# Binding the helical face of a MarR-type domain

## The site

The target is an HTH marR-type domain-containing protein from unclassified Sulfitobacter, a member of a family best known for DNA-binding transcription regulators. The binder is a 74-residue minibinder.

Target sequence: MPAAPDIHDHPAEHWLDDMDPPEFLIALAGRHIQEMMNSVLRGHGLKLVEWRILDCLAAQENLTIFDLAERAVVDRTVASRLVDRLADRALVEKVALKTDRRFAQVSLTAKGRDVLKLTNPDVHQARARLFADMSPDEATQLSRALEKLSINAAHKHLR

Starting binder sequence: SDEDELEDELSDIRWELFFLMRRNRDLPEEIDREYDELDDKAFFILNIGFDDEDEIEEVISQMERLRDVVRRRQ

This site asks a binder to do two things at once. Greasy patches sit at F24, A27 and L28 and again at V49, V78 and L82, but charged and polar residues run between and around them: R31, R42, K47 and R85 are positive, E35 is negative, and H32, Q34 and N38 can form hydrogen bonds. A good partner must bury hydrophobic side chains without leaving these groups unanswered.

The starting binder does this with two helices. Helix 1 lays W15, F18 and F19 over the first greasy patch, while its acids D4, E7 and D8 face R42 and K47. Helix 2 brings F44 and I48 to the second patch, N47 to N38, and D39 to R31. Everything here, structures and outcomes alike, is computed; nothing has been measured.

## The two helices against the greasy patches

The first variant carries W15Q and Y35D. It is less likely to bind, by the model. W15 in helix 1 packs on L28, R31, H32 and E35 and hydrogen-bonds to E35; Y35 in helix 2 only grazes R31. With both mutations the model no longer settles on a reliable placement. Glutamine gives up the large aromatic surface, a plausible part of the loss, though the pair is not separated. The starting design remains the running best.

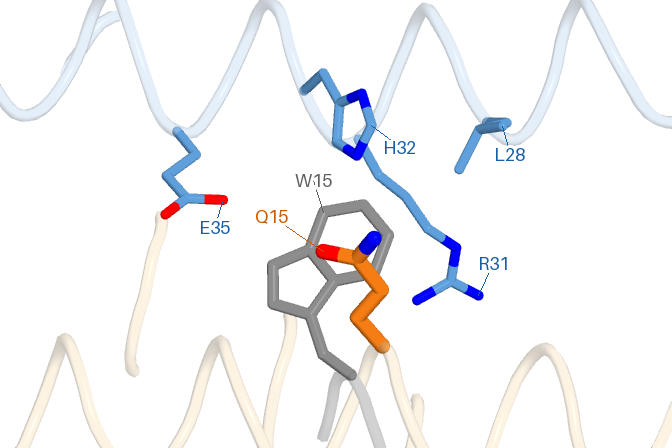
Mutation W15Q beside target residues L28, R31, H32 and E35, with the old side chain gray, the new one orange and the target blue. Dashes in these pictures mark polar contacts in a single prediction; the text counts only contacts that most of the models share.

Next come R14Q and F18L, both in helix 1. The change is predicted to be tolerated, with no real difference from the running best, which stays. R14 lies against R31 despite their like charges, and Q14 touches it only lightly. F18 packs on F24, A27 and R31; L18 keeps only R31. Removing a repulsion may offset the smaller greasy contact.

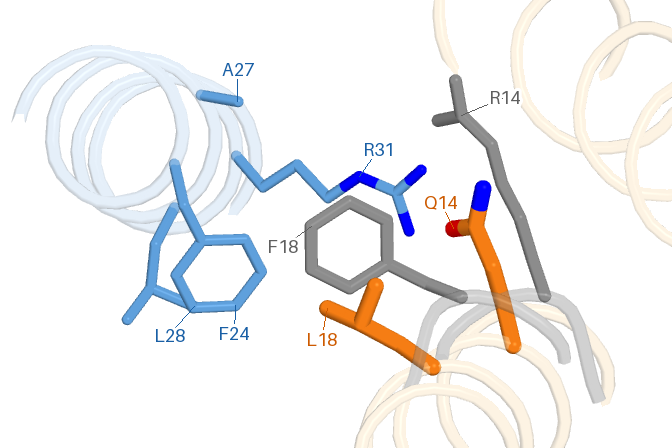
Mutations F18L and R14Q near target residues F24, A27, L28 and R31.

S11Y in helix 1 is now paired with I48N in helix 2. Computed binding goes down sharply, and the pair is dropped. Before the change, S11 hydrogen-bonds to E35 and I48 packs on V78 and L82. Afterwards neither residue has a dependable modelled position. Putting a polar asparagine against two greasy residues is a likely problem, but S11Y is not tested apart from it here.

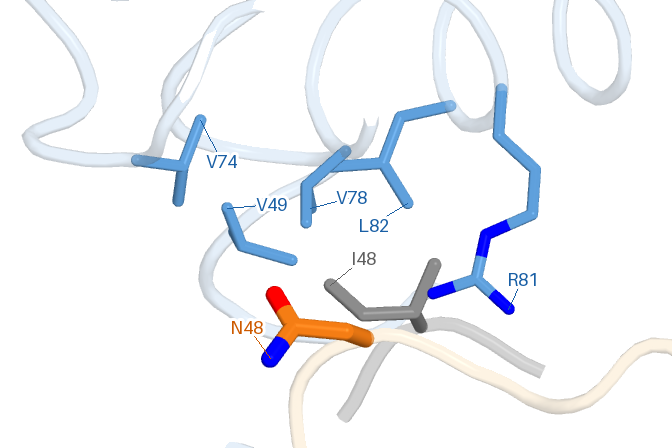
Mutation I48N near target residues V49, V74, V78, R81 and L82.

The following variant combines F18Y with Y35S. It is predicted to be strongly damaging, so the starting design still leads. F18 sits on F24, A27 and R31, and Y35 is at the edge of R31; the model loses confidence in the whole arrangement. Tyrosine keeps the ring but adds a polar hydroxyl, which may not suit the greasy patch. The loss of Y35 could also contribute.

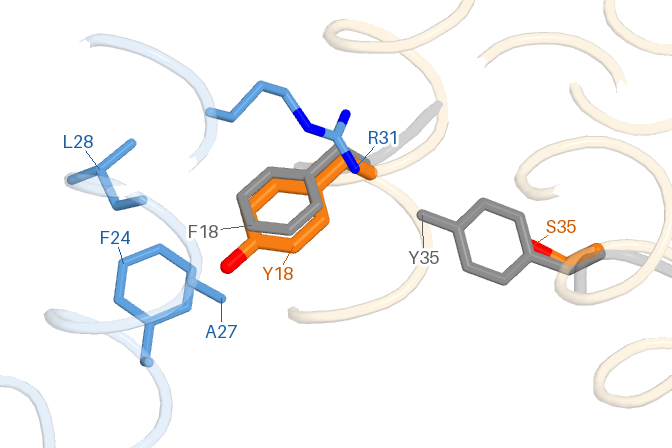
Mutations F18Y and Y35S laid onto the earlier design's pose, near target residues F24, A27, L28 and R31.

F18Q comes together with L46V. This too brings a large predicted loss and is not kept. F18 has the same greasy neighbors as before, while L46 in helix 2 hydrogen-bonds to K47 through its backbone. No trustworthy contacts remain for either new residue. Glutamine is a poor match for F24 and A27, which may explain some of the drop; the share owed to L46V is unknown.

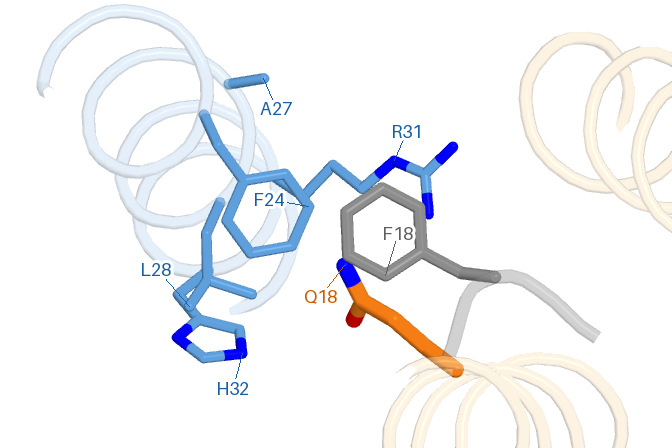
Mutation F18Q near target residues F24, A27, L28, R31 and H32.

## The F24 end, the loops and the helix centers

R22H, near the end of helix 1, is tried with D26G in the loop that follows. The variant is more likely to bind, by the model, and becomes the running best. H22 still packs on F24, as R22 did, and position 26 has no steady contact either way. F18 gains L28 while D4 loses R42. Histidine's aromatic ring may suit F24, but the two mutations are not separated.

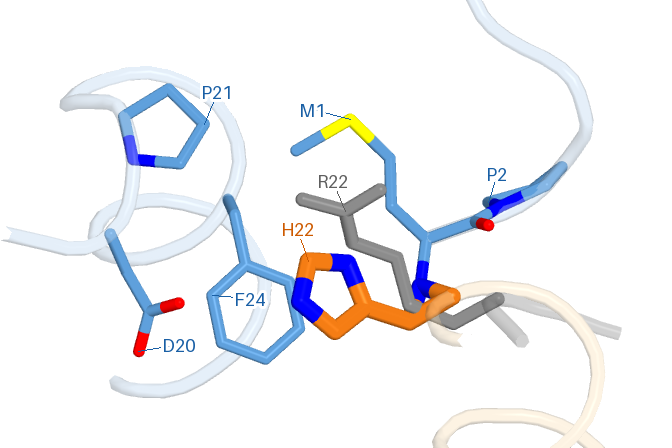
Mutation R22H near target residues M1, P2, D20, P21 and F24.

Two loop mutations follow on that background, R25Q and G49A. Computed binding stays about level, and the running best is kept. R25 has no steady contact before or after its change. G49 merely brushes R85, whereas A49 forms a backbone hydrogen bond to it as the pose shifts. That extra bond brings no clear predicted benefit, and the contacts do not show why.

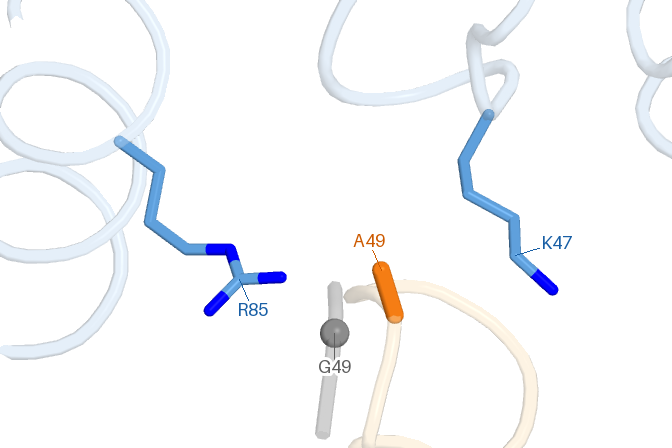
Mutation G49A near target residues K47 and R85.

R14K in helix 1 then joins N47W in helix 2. The combination is predicted to be severely damaging and is set aside. R14 packs on R31, and N47 hydrogen-bonds to N38; the changed complex has no reliable placement. Tryptophan is much bulkier than asparagine and lacks its amide, so it may fit badly beside N38. R14K keeps the positive charge, but its own effect is unresolved.

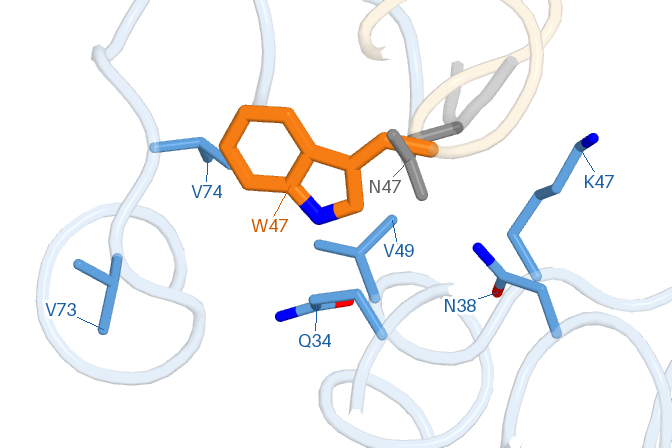
Mutation N47W near target residues Q34, N38, K47, V49, V73 and V74.

M21V and Y35Q are the next pair. Again there is a large predicted loss, and the running best is unchanged. M21 in helix 1 has no steady target contact, and Y35 in helix 2 has only a light one with R31, yet the model can no longer place the complex dependably. So little contact is at stake that the interface does not explain the result; an effect on the binder's own fold is possible.

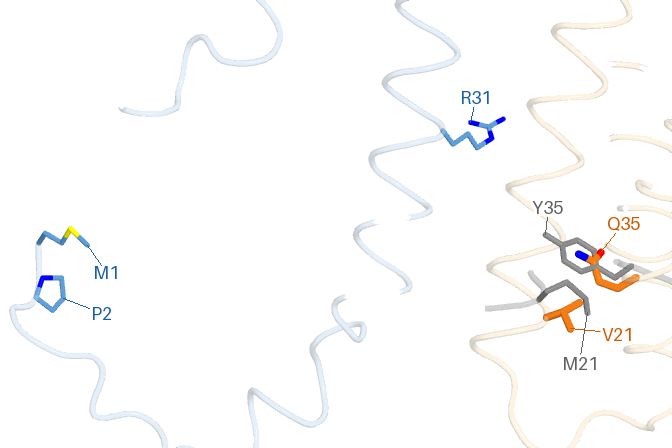
Mutations Y35Q and M21V near target residues M1, P2 and R31.

W15H is combined with G26E. Computed binding falls far below the running best, which is retained. W15 reaches L28, R31, H32 and E35; H15 keeps only H32 and E35 and loses the hydrogen bond to E35. D4 regains R42, but R14 leaves R31. The smaller, more polar histidine covers less of the greasy surface, a likely contributor. E26 makes no steady contact.

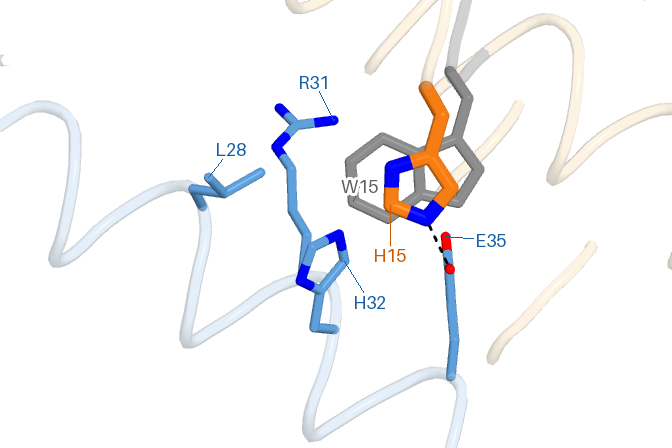
Mutation W15H near target residues L28, R31, H32 and E35.

## The polar middle and the V78 patch

S11Y returns, this time with F43Q in helix 2. The pair is predicted to be advantageous and becomes the running best. S11 had a hydrogen bond to E35; Y11 packs on E35 and hydrogen-bonds to N38. F43 had barely met Q34, while Q43 hydrogen-bonds to it. The pose shifts, and D4 and E7 both form salt bridges with R42. Side chains that can hydrogen-bond seem to suit this polar stretch, though credit cannot be divided.

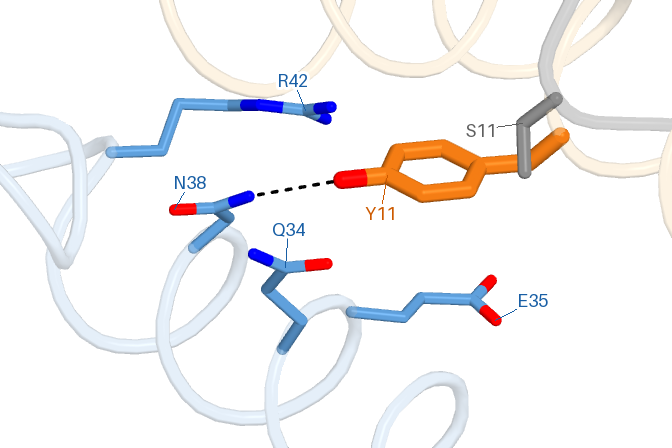
Mutation S11Y near target residues Q34, E35, N38 and R42.

I31V and I48V, both in helix 2, are introduced together. The variant is much less likely to bind, by the model, and is rejected. I31 has no steady target contact. I48 packs on V78 and L82, with a backbone hydrogen bond to R85, and the pair leaves no reliable pose. Valine is smaller than isoleucine, so poorer filling at position 48 is one possible cause.

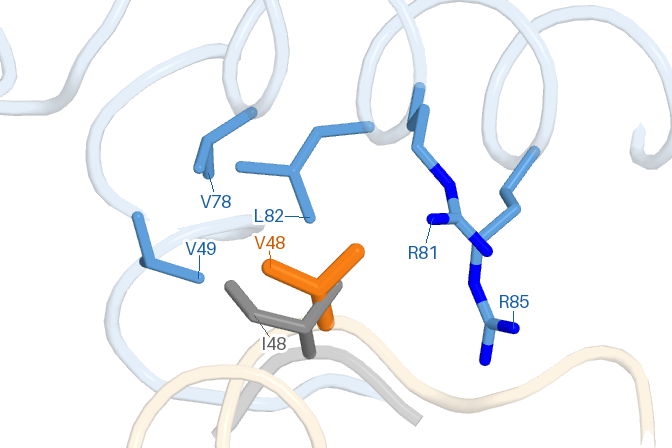
Mutation I48V near target residues V49, V78, R81, L82 and R85.

Y11F is then tested with F44Y. It is predicted to be damaging, and Y11 and F44 stay. F11 still packs on E35 but, without a hydroxyl, cannot keep the hydrogen bond to N38. Y44 replaces packing on R81 with a hydrogen bond to it. The salt bridges from D4 and E7 to R42 also disappear. Losing the hydroxyl at position 11 may matter, but F44Y is a confounding change.

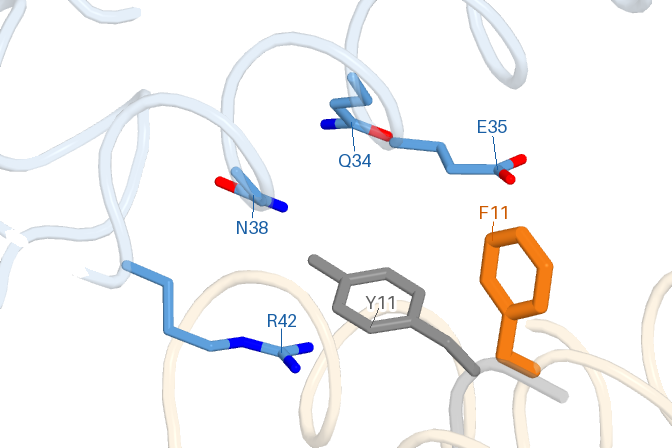
Mutation Y11F near target residues Q34, E35, N38 and R42.

I48V now stands alone. Its predicted loss is large, so I48 remains in the running best. V48 keeps L82 and the backbone hydrogen bond to R85 but no longer packs on V78. F44 moves onto V78, and E7 loses its salt bridge with R42. With no second mutation to blame, the result suggests that isoleucine's extra reach matters here.

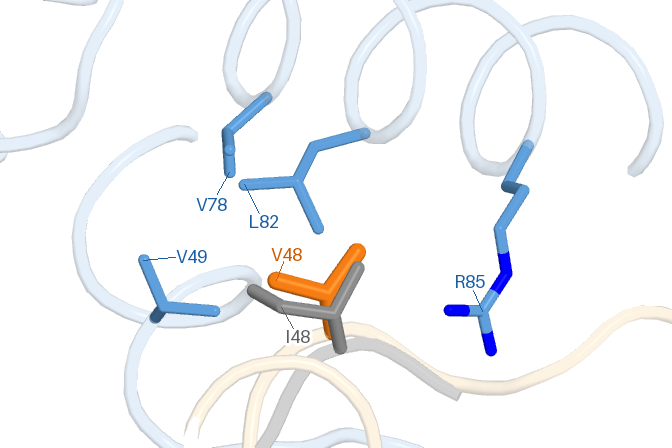
Mutation I48V, made alone, near target residues V49, V78, L82 and R85.

L46F and N47Q change neighboring positions in helix 2. Together they are predicted to be highly damaging and are not carried forward. The backbone hydrogen bond at 46 moves from K47 to N38. N47 had packed on Q34 and hydrogen-bonded to Q34 and N38; Q47 packs on V49 instead. The pose shifts, and both Y11 and W15 lose hydrogen bonds. Glutamine has the same amide on a longer chain, so N47's shorter length may suit the site better, with L46F's role left open.

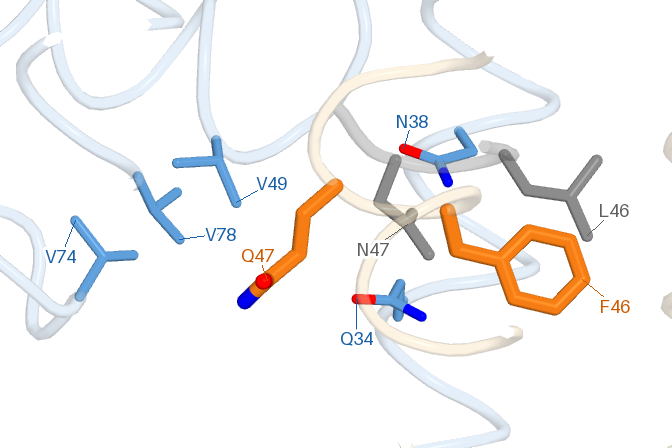
Mutations N47Q and L46F near target residues Q34, N38, V49, V74 and V78.

## From R31 to R42

W15M is a single mutation in helix 1. Computed binding goes up, and M15 enters the running best. This is surprising from the contacts: W15 packs on L28, R31 and H32 and hydrogen-bonds to E35, while M15 packs only on R31. Y11 exchanges N38 for a hydrogen bond to H32, and R14 returns to R31, but E7 loses R42 and D8 comes near the like-charged E35. Methionine is flexible and greasy, which may let its neighbors settle; the contact changes alone do not settle the matter.

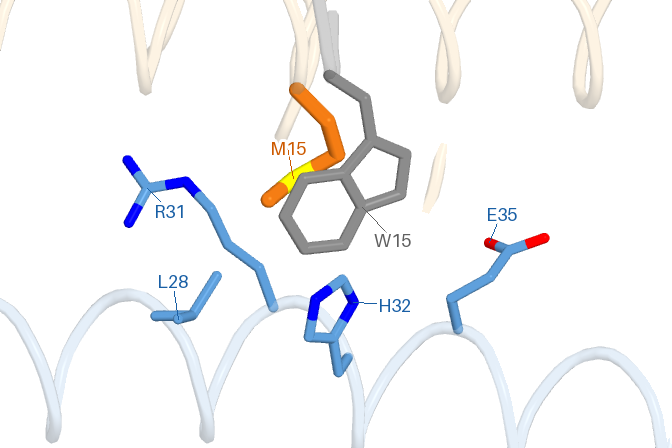
Mutation W15M near target residues L28, R31, H32 and E35.

F44V in helix 2 is paired with D51E in the following loop. The variant is predicted to bind less well, and neither mutation is kept. F44 packs on R81, while V44 only skims V78 and R81. N47 loses its packing on Q34 and its hydrogen bond to N38. Position 51 has no steady contact in either form. Valine's smaller surface probably contributes.

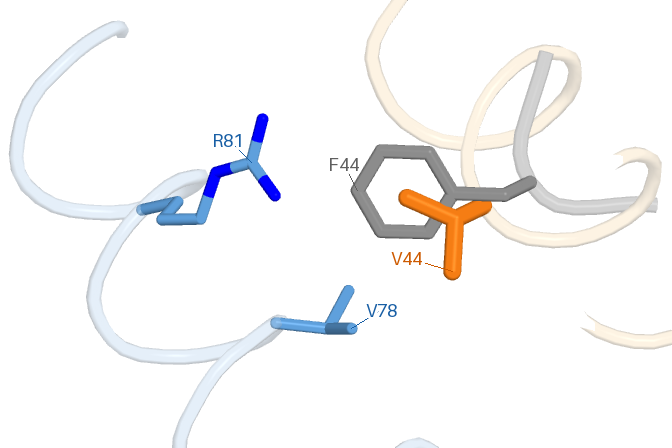
Mutation F44V near target residues V78 and R81.

D4Y, near the start of helix 1, is combined with Q43A in helix 2. It is more likely to bind, by the model, and becomes the running best. D4 packs on R42 and forms a salt bridge with it; Y4 still packs there, and its side chain hydrogen-bonds to R42's backbone. A43 gives up the hydrogen bond to Q34. The larger aromatic surface may compensate for the lost charge pairing, although the pair is not resolved.

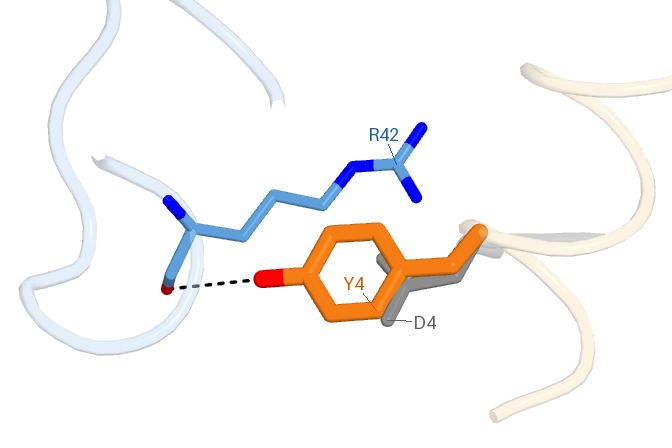
Mutation D4Y near target residue R42.

Y11K is made alone. It is predicted to be damaging, so Y11 stays. K11 still packs on E35 but loses the hydrogen bond to H32. Lysine's positive charge might be expected to please E35, yet the model favors tyrosine, perhaps because it joins a broad ring to a hydroxyl.

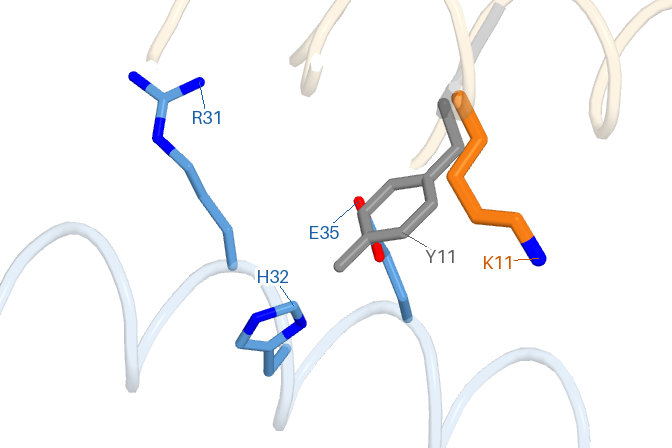
Mutation Y11K near target residues R31, H32 and E35.

## What this target wants from a binder

The overall best is the variant that brought in D4Y and Q43A, on top of R22H, D26G, S11Y, F43Q and W15M. Its predicted improvement over the starting design is large, and its modelled interface is confident.

Final binder sequence: SDEYELEDELYDIRMELFFLMHRNRGLPEEIDREYDELDDKAAFILNIGFDDEDEIEEVISQMERLRDVVRRRQ

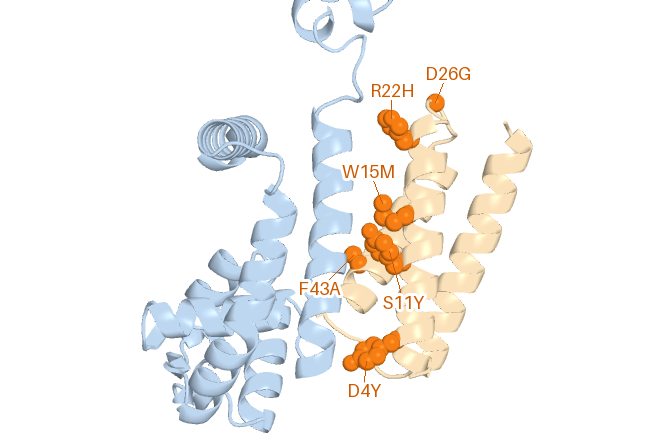
The whole final complex, with the target pale blue, the binder pale orange, and the side chains that differ from the start shown as orange spheres.

The predictions favor a greasy stripe on helix 1. F18 covers F24, A27, L28 and R31, beside F19 on F24 and L28. Leucine at 18 is tolerated alongside R14Q; tyrosine and glutamine appear only in pairs with large losses. At 15, methionine gains on its own, while glutamine and histidine occur in losing pairs, so a greasy side chain looks safer than a polar one. Near F24, histidine at 22 is a reasonable choice, with credit shared with D26G.

On helix 2, the clearest advice is to keep I48 against V78: even valine, tested alone, costs a great deal. N47 is worth keeping for its hydrogen bonds to Q34 and N38, since tryptophan and glutamine both accompany large losses. F44 also looks worth retaining, though its replacements were never tested alone.

For the polar middle, tyrosine at 11 is favored over lysine, and probably over phenylalanine, for packing on E35 and hydrogen-bonding to H32. Tyrosine at 4 suits R42, with its share of the gain unresolved. Acids facing the target's positive residues make sense: in the final model E7 pairs with K47, D8 with R42 and D39 with R31, although none of these three was varied.

What to avoid is a polar or undersized side chain against the greasy patches, or a bulky one in N47's place. Contact counting also has limits: W15M gains while touching less, and Y35, which hardly meets the target, is replaced only in variants that lose.